Biochemist: Which surface of this WapI family immunity protein from Burkholderiales does the minibinder cover?

The target is MTIGTSRVRLHSGLRFSDHDCFLEVDGSVEDDPSLQSCGDARLIVRIQSNGYSGQATAWVHGEDLLRFREELASLNASLRGKAGLSSMSPGVLAIEVLSVSSRGHVAVQGSIGGQLYGENAMFWHSVSFGFEFEQSQLEQATRASWLQGDAA

The starting binder is DEEFREEFLELMEEVKGFAEEFEEHGDPEGIRYMRRFLETAQQLYEAGRYELALERLKQFRSFLYQELRRLRR

Modelled complex:
């Protein structure tokens, strides 16, 4: 977050929220065709859920990004099923957006994690999150700029 | 830029040691995954994208450390 800008100013990224809980995912897609990373996305993830909070940066494979885009669009259209996205490095990011009832209720859940290097030891830290949210938020989430990148 | 470039080079030396151990003891799928991580970080570095290269390499170090701890058990 840039100091001096309003926190309510939404990025063109993905956001789900309910009361005090939120998940925000902003990102960029590598578009240089000369690089093996072309199509991969770098995501900055922030979460707050039930008194727990955290931030992580994660890379995701382009094929996983495309699958998540398709799954999320399908969930938005039908309010059934789920959409999942996981980072290249296990444990750094896992997101699942899913139907939790036959009446169109939806939720998001997952975890972020990272490693802290000390002088004499290394530590793994992680935070889980999860909350229901109003299904109307799905449509805006499908329009996140990093999801709308063409996979061609 | 120059700061990120120098930090990348230092980290790459550290990571190369872990990578060599993983090449000798890791499973084939893990080794392919490791090579993709490393190749991508190197390509970003060679393209002058030092901050992105460094960030990618840090993610790779975390992956390798976890996998090597698993193998040493």
């Amino acid at each position: 977050m840039t100091i001096g800008t309003s926190r309510v100013r939404l990025h063109s990224g993905l956001r789900f929220s309910d009361h005090d809980c939120f998940l925000e995912v902003d990102g960029s897609v590598e578009d240089d065709p000369s690089l093996q990373s072309c199509g991969d996305a770098r995501l900055i993830v922030r979460i707050q859920s039930n008194g727990y909070s955290g931030q992580a940066t994660a890379w995701v494979h382009g094929e996983d990004l495309l699958r998540f885009r398709e799954e999320l669009a399908s969930l938005n259209a039908s309010l059934r099923g789920k959409a999942g996205l996981s980072s290249m490095s296990p444990g750094v990011l896992a997101i699942e957006v899913l139907s939790v009832s036959s009446r169109g209720h939806v939720a998001v859940q997952g975890s972020i994690g990272g490693q802290l290097y000390g002088e004499n030891a290394m530590f793994w830290h992680s935070v889980s999150f999860g909350f229901e949210f109003e299904q109307s938020q799905l449509e805006q989430a499908t329009r996140a700029s990093w999801l709308q990148g063409d996979a061609a | 830029d120059e700061e990120f470039r120098e930090e990348f080079l230092e980290l790459m030396e550290e990571v190369k040691g872990f990578a060599e151990e993983f090449e000798e003891h890791g499973d084939p799928e893990g080794i392919r995954y490791m090579r993709r991580f490393l190749e991508t970080a190197q390509q970003l570095y060679e393209a002058g994208r030092y901050e992105l290269a460094l960030e990618r390499l840090k993610q790779f170090r975390s992956f390798l450390y976890q996998e090597l701890r698993r193998l040493r058990r």

Structural biologist: Mostly strands and loops. Binder helix 2 lies along the target's L35 to S37 loop and reaches M88, while helix 3 crosses W59 toward P90 and W124. All structures and outcomes here are predictions, untested by experiment.

Biochemist: In the first trial, is E to S at binder position 39 neutral for binding?

Structural biologist: No, it's predicted to be beneficial, and becomes the reference. Both side chains hydrogen-bond to target Q36, so a small, uncharged partner apparently suffices. Binder Y33 also gains a hydrogen bond to target H61.

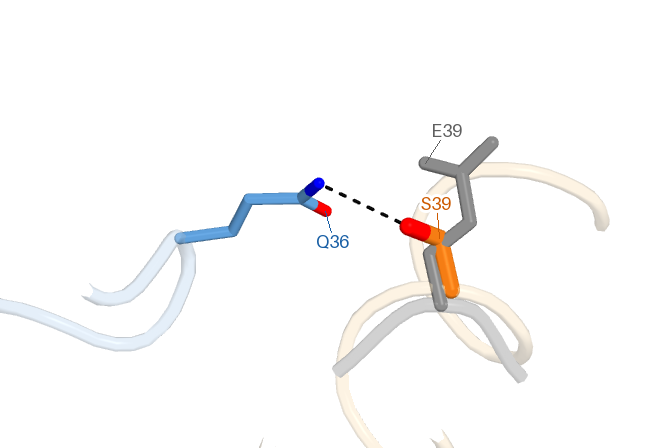
E to S at position 39 beside target Q36, with the old side chain gray, the new orange and target residues blue. Each close-up shows one of several predicted models, with close polar atoms joined by dashes; the text follows the consensus of the predictions, so the two can differ.

Biochemist: What does F to Y at position 63, in helix 3, do to binding?

Structural biologist: Predicted binding barely changes, so the reference stays. Tyrosine keeps the backbone hydrogen bond to target S89 and adds packing on S89 and P90, without evident benefit.

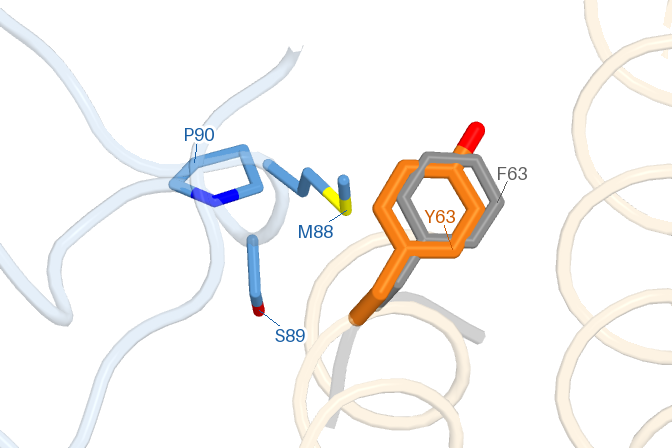
F to Y at position 63, with target M88, S89 and P90.

Biochemist: Where do T to V at position 40, A to H at 47 and S to I at 62 together stand against the reference?

Structural biologist: Far ahead in the predictions, and all are kept. V40 adds target Q36 to its packing on S37, and H47 rests on L35, which alanine hardly reached. I62 trades a hydrogen bond to target Q115 for packing against S89, V92, Q115 and W124. Burying more surface probably helps, but no mutation can take sole credit.

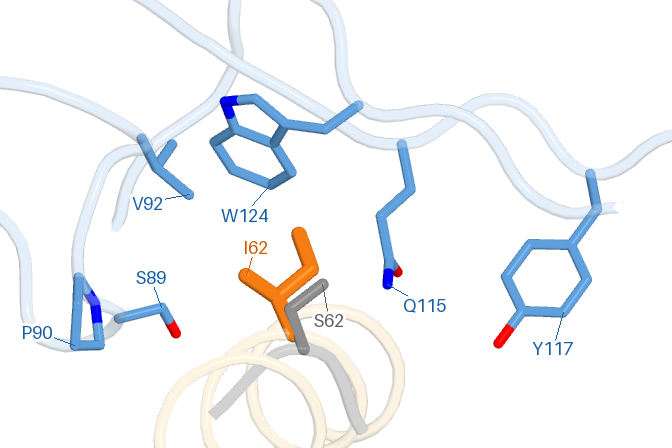
S to I at position 62, with target S89, P90, V92, Q115, Y117 and W124.

Biochemist: Is L to K at position 52, in helix 3, neutral?

Structural biologist: No, it's predicted to be detrimental. Lysine gives up packing on target W59 for a salt bridge to E30, which seemingly cannot repay the loss.

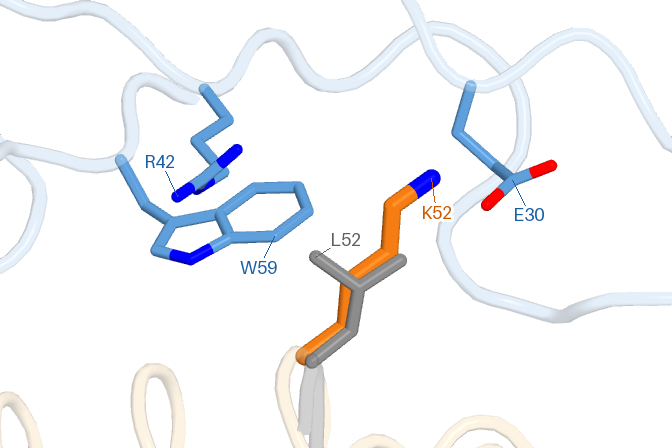
L to K at position 52, with target E30, R42 and W59.

Biochemist: What follows from Q to T at position 59?

Structural biologist: Much weaker predicted binding. The backbone still bonds to target S89, but the shorter side chain loses glutamine's hydrogen bond to the T57 backbone. Binder I62 also loses target V92.

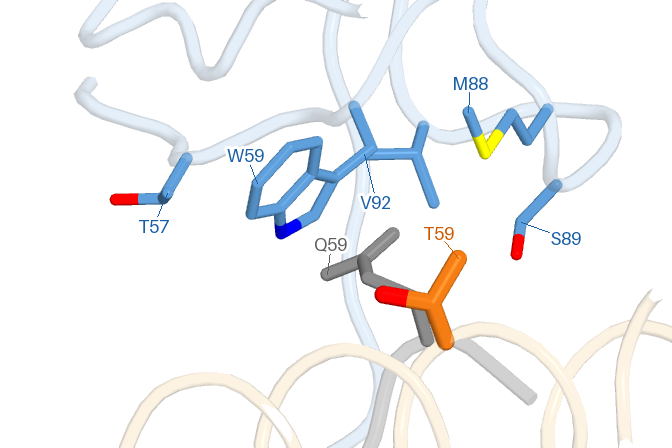
Q to T at position 59, with target T57, W59, M88, S89 and V92.

Biochemist: How do H to M at position 47, F to N at 60 and I to S at 62 compare?

Structural biologist: They're predicted far behind. No reliable docked arrangement emerges, so there are no new contacts to interpret. Losing I62's packing may matter, as may losing F60, which only grazes the target but could support the binder's fold.

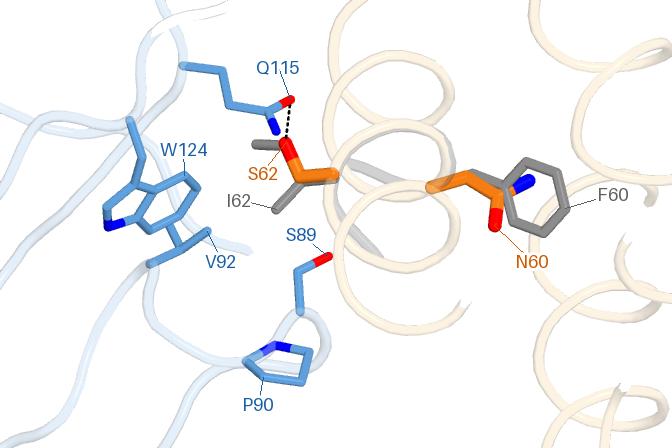
I to S at position 62 and F to N at 60, with target S89, P90, V92, Q115 and W124.

Biochemist: Is F to Y at position 37, in helix 2, neutral?

Structural biologist: No, it's strongly detrimental in the model. Either ring packs on target M88, but binder V40, I62 and Q66 lose packing on S37, V92 and P90, respectively. Perhaps accommodating the hydroxyl shifts the binder.

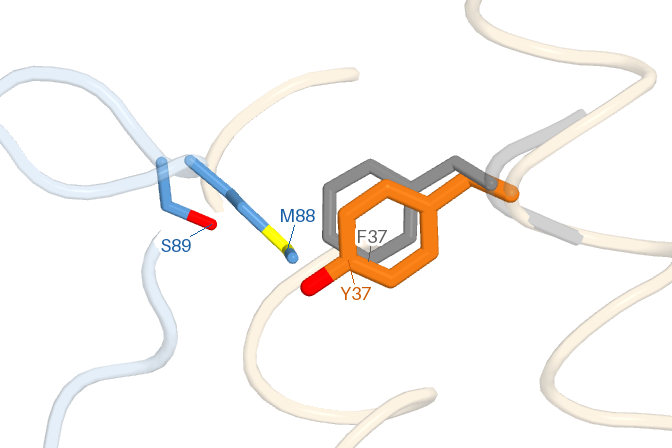
F to Y at position 37, with target M88 and S89.

Biochemist: What is the consequence of Q to D at position 43?

Structural biologist: Predicted binding strengthens, giving a new reference. Aspartate keeps the packing and backbone hydrogen bond at target Q36 but lets go of S34 and L35. Binder L44 now packs on L35, possibly because the shorter neighbor leaves room.

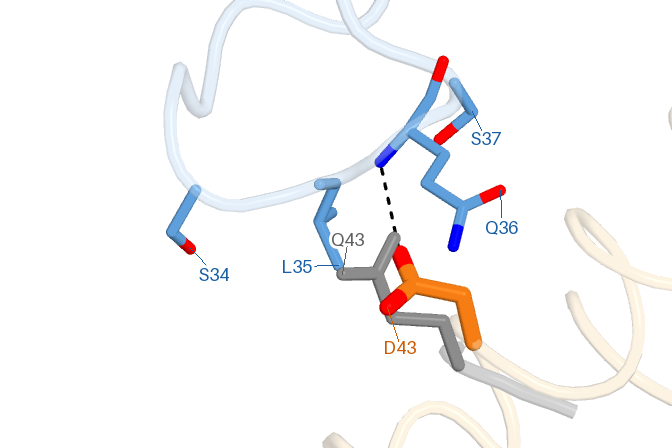
Q to D at position 43, with target S34, L35, Q36 and S37.

Biochemist: Where do L to D at position 44, F to N at 60 and I to N at 62 land?

Structural biologist: Far behind, by prediction. D44 scarcely reaches target L35, and N60 makes no lasting contact. N62 retains Q115 and hydrogen-bonds to Y117, but abandons S89, V92 and W124. Stripping out hydrophobic side chains probably costs packing, though their shares are unresolved.

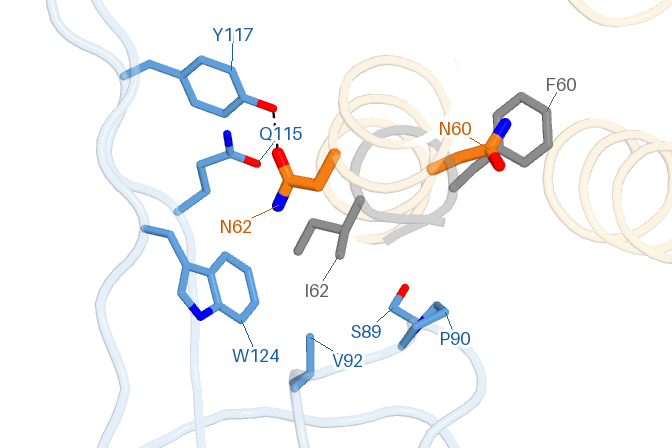
I to N at position 62 and F to N at 60, with target S89, P90, V92, Q115, Y117 and W124.

Biochemist: Are L to M at position 52, E to V at 55 and F to Q at 63 jointly neutral?

Structural biologist: No, they're predicted to be very detrimental. M52 still covers target W59, but V55 cannot form glutamate's salt bridge to R42, and Q63 only brushes the loop where phenylalanine packed. Either loss could contribute.

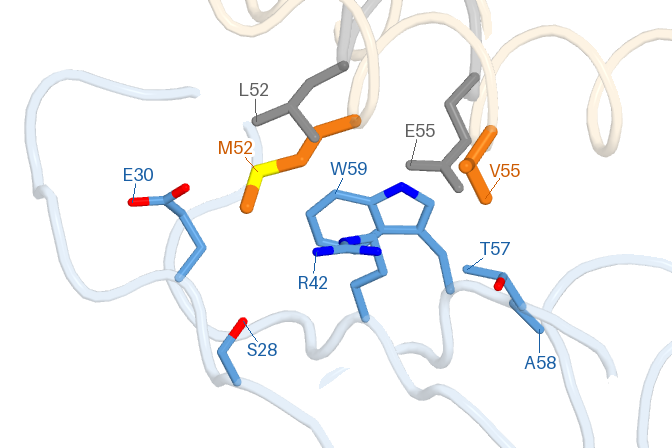
E to V at position 55 and L to M at 52, with target S28, E30, R42, T57, A58 and W59.

Biochemist: What does F to P at position 63 do?

Structural biologist: Computed binding becomes much weaker. Proline touches target P90 but loses S89, and binder Y33 parts from H61. Lacking a backbone NH, proline may distort helix 3.

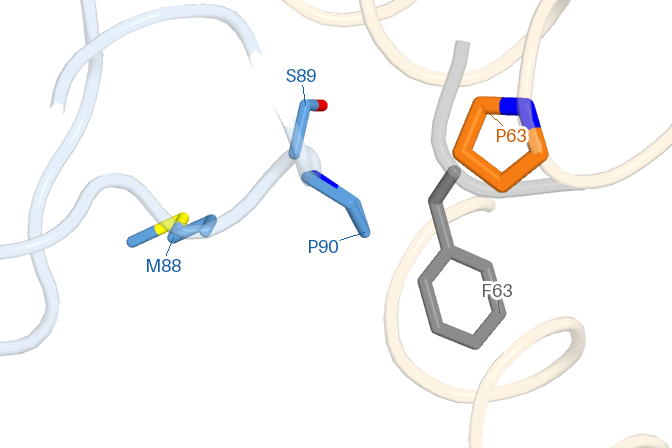
F to P at position 63, with target M88, S89 and P90.

Biochemist: Where does Y to F at position 65 stand?

Structural biologist: About level in the predictions, so tyrosine stays. Both rings pack on target M122, suggesting the hydroxyl is dispensable.

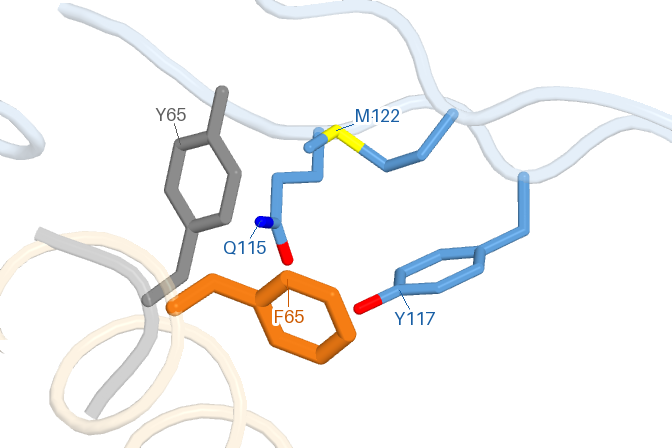
Y to F at position 65, with target Q115, Y117 and M122.

Biochemist: Is pairing S to V at position 39 with H to N at 47 neutral?

Structural biologist: No, it's modelled as detrimental. Valine cannot make serine's hydrogen bond to target Q36. N47 still packs on L35, but binder L44 no longer does. The hold on that loop seems to loosen.

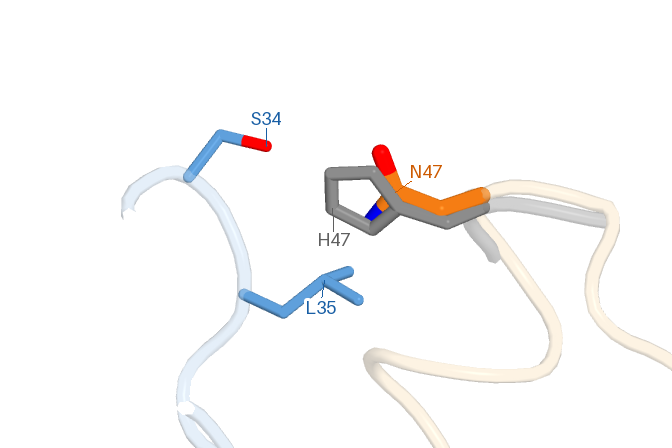
H to N at position 47, with target S34 and L35.

Biochemist: What comes of Y to E at position 33 with F to L at 37?

Structural biologist: Stronger predicted binding, and both enter the reference. E33 keeps the hydrogen bond and packing at target H61 while dropping a bond to the M88 backbone, and L37 still packs on M88. Binder R36 gains contact with H61, and H47 bonds to the S34 backbone. Smaller side chains may let helix 2 settle better.

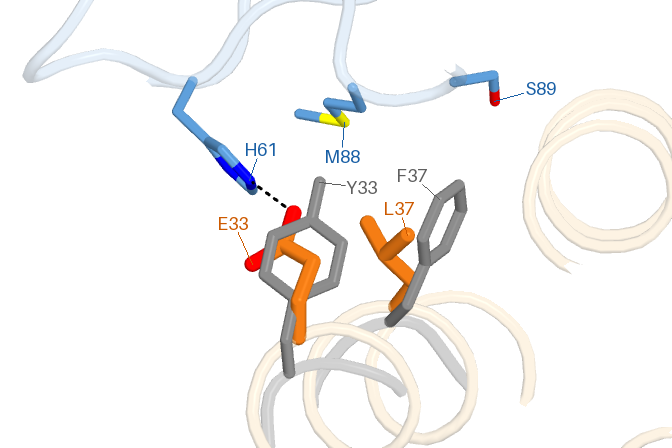
Y to E at position 33 and F to L at 37, with target H61, M88 and S89.

Biochemist: How does L to T at position 52 compare?

Structural biologist: It's predicted roughly level, so leucine remains. Unlike lysine, threonine preserves packing on target W59, which may be what this position needs.

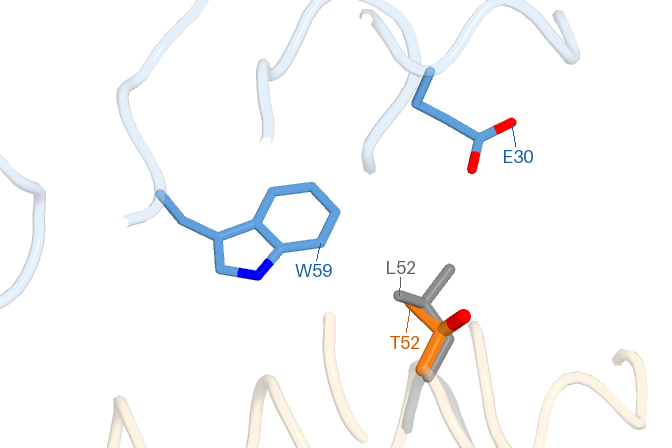
L to T at position 52, with target E30 and W59.

Biochemist: Are R to K at position 56 and Y to R at 65 neutral together?

Structural biologist: No, predicted binding suffers greatly. K56 keeps target W59 but loses the D40 salt bridge and M88 packing, perhaps lacking arginine's reach. R65 leaves M122 for Y117, so the blame cannot be divided.

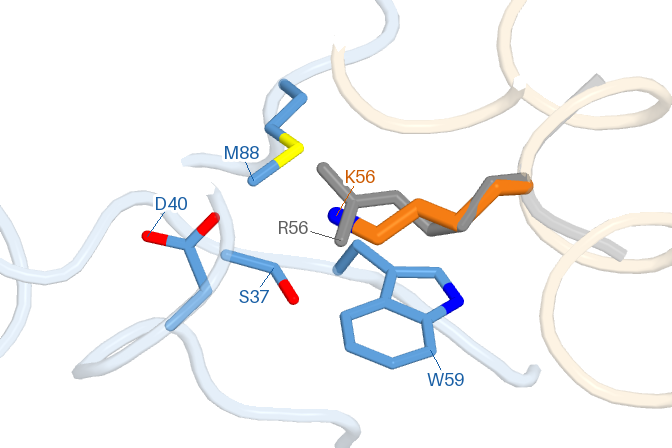
R to K at position 56, with target S37, D40, W59 and M88.

Biochemist: What results from E to Q at position 33, R to Y at 49 and Q to T at 59?

Structural biologist: Essentially unchanged predicted binding, so the reference stays. Q33 retains target H61, Y49 swaps the loop's salt bridge to E30 for packing on L35, and T59 loses packing on W59. Threonine was costly alone in an earlier reference; the contacts don't establish why it is tolerated here.

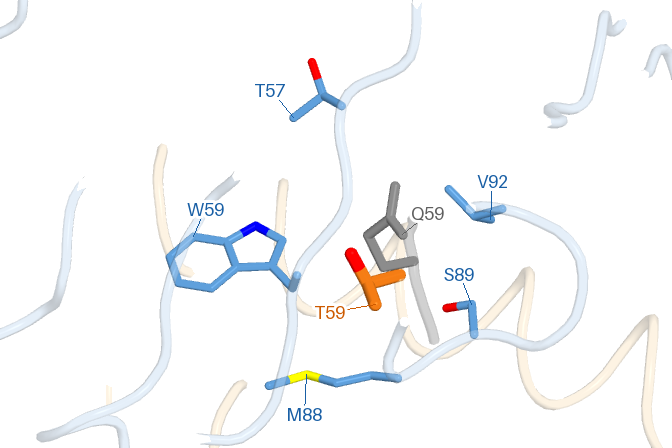
Q to T at position 59, with target T57, W59, M88, S89 and V92.

Biochemist: Which design is best overall?

Structural biologist: The one carrying E33, L37, S39, V40, D43, H47 and I62, predicted to bind far better than the start, with a confidently modelled interface.

Its sequence is DEEFREEFLELMEEVKGFAEEFEEHGDPEGIREMRRLLSVAQDLYEHGRYELALERLKQFRIFLYQELRRLRR

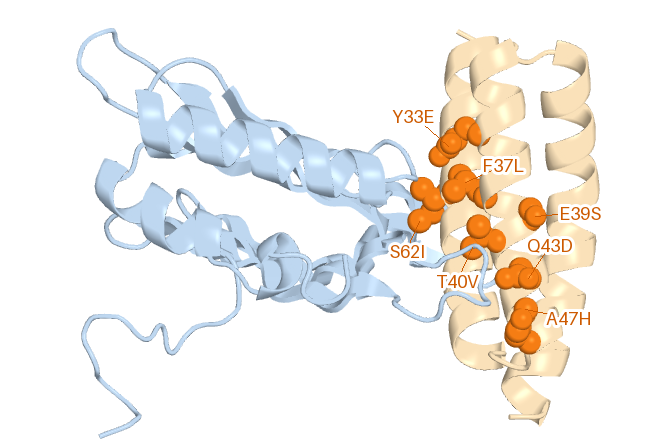
The final complex, with the target pale blue, the binder pale orange and side chains that differ from the start as orange spheres.

Biochemist: So what does this target want from a binder?

Structural biologist: The predictions favor hydrophobic packing flanked by polar contacts. In helix 2, that means L37 on target M88, V40, L44 and H47 along the L35 to S37 loop, short polar residues at 39 and 43 facing Q36, and a hydrogen-bonding residue at 33 for H61.

In helix 3, they favor I62 against target V92 and W124, aromatic rings at 63 and 65 for P90 and M122, and a residue at 52 that packs on W59. Binder E55 and R56 pair with target R42 and D40, and glutamine is the safer choice at 59. Several of these preferences rest on combined mutations.

They disfavor tyrosine at 37, lysine at 52, proline at 63, and making 60 and 62 polar together.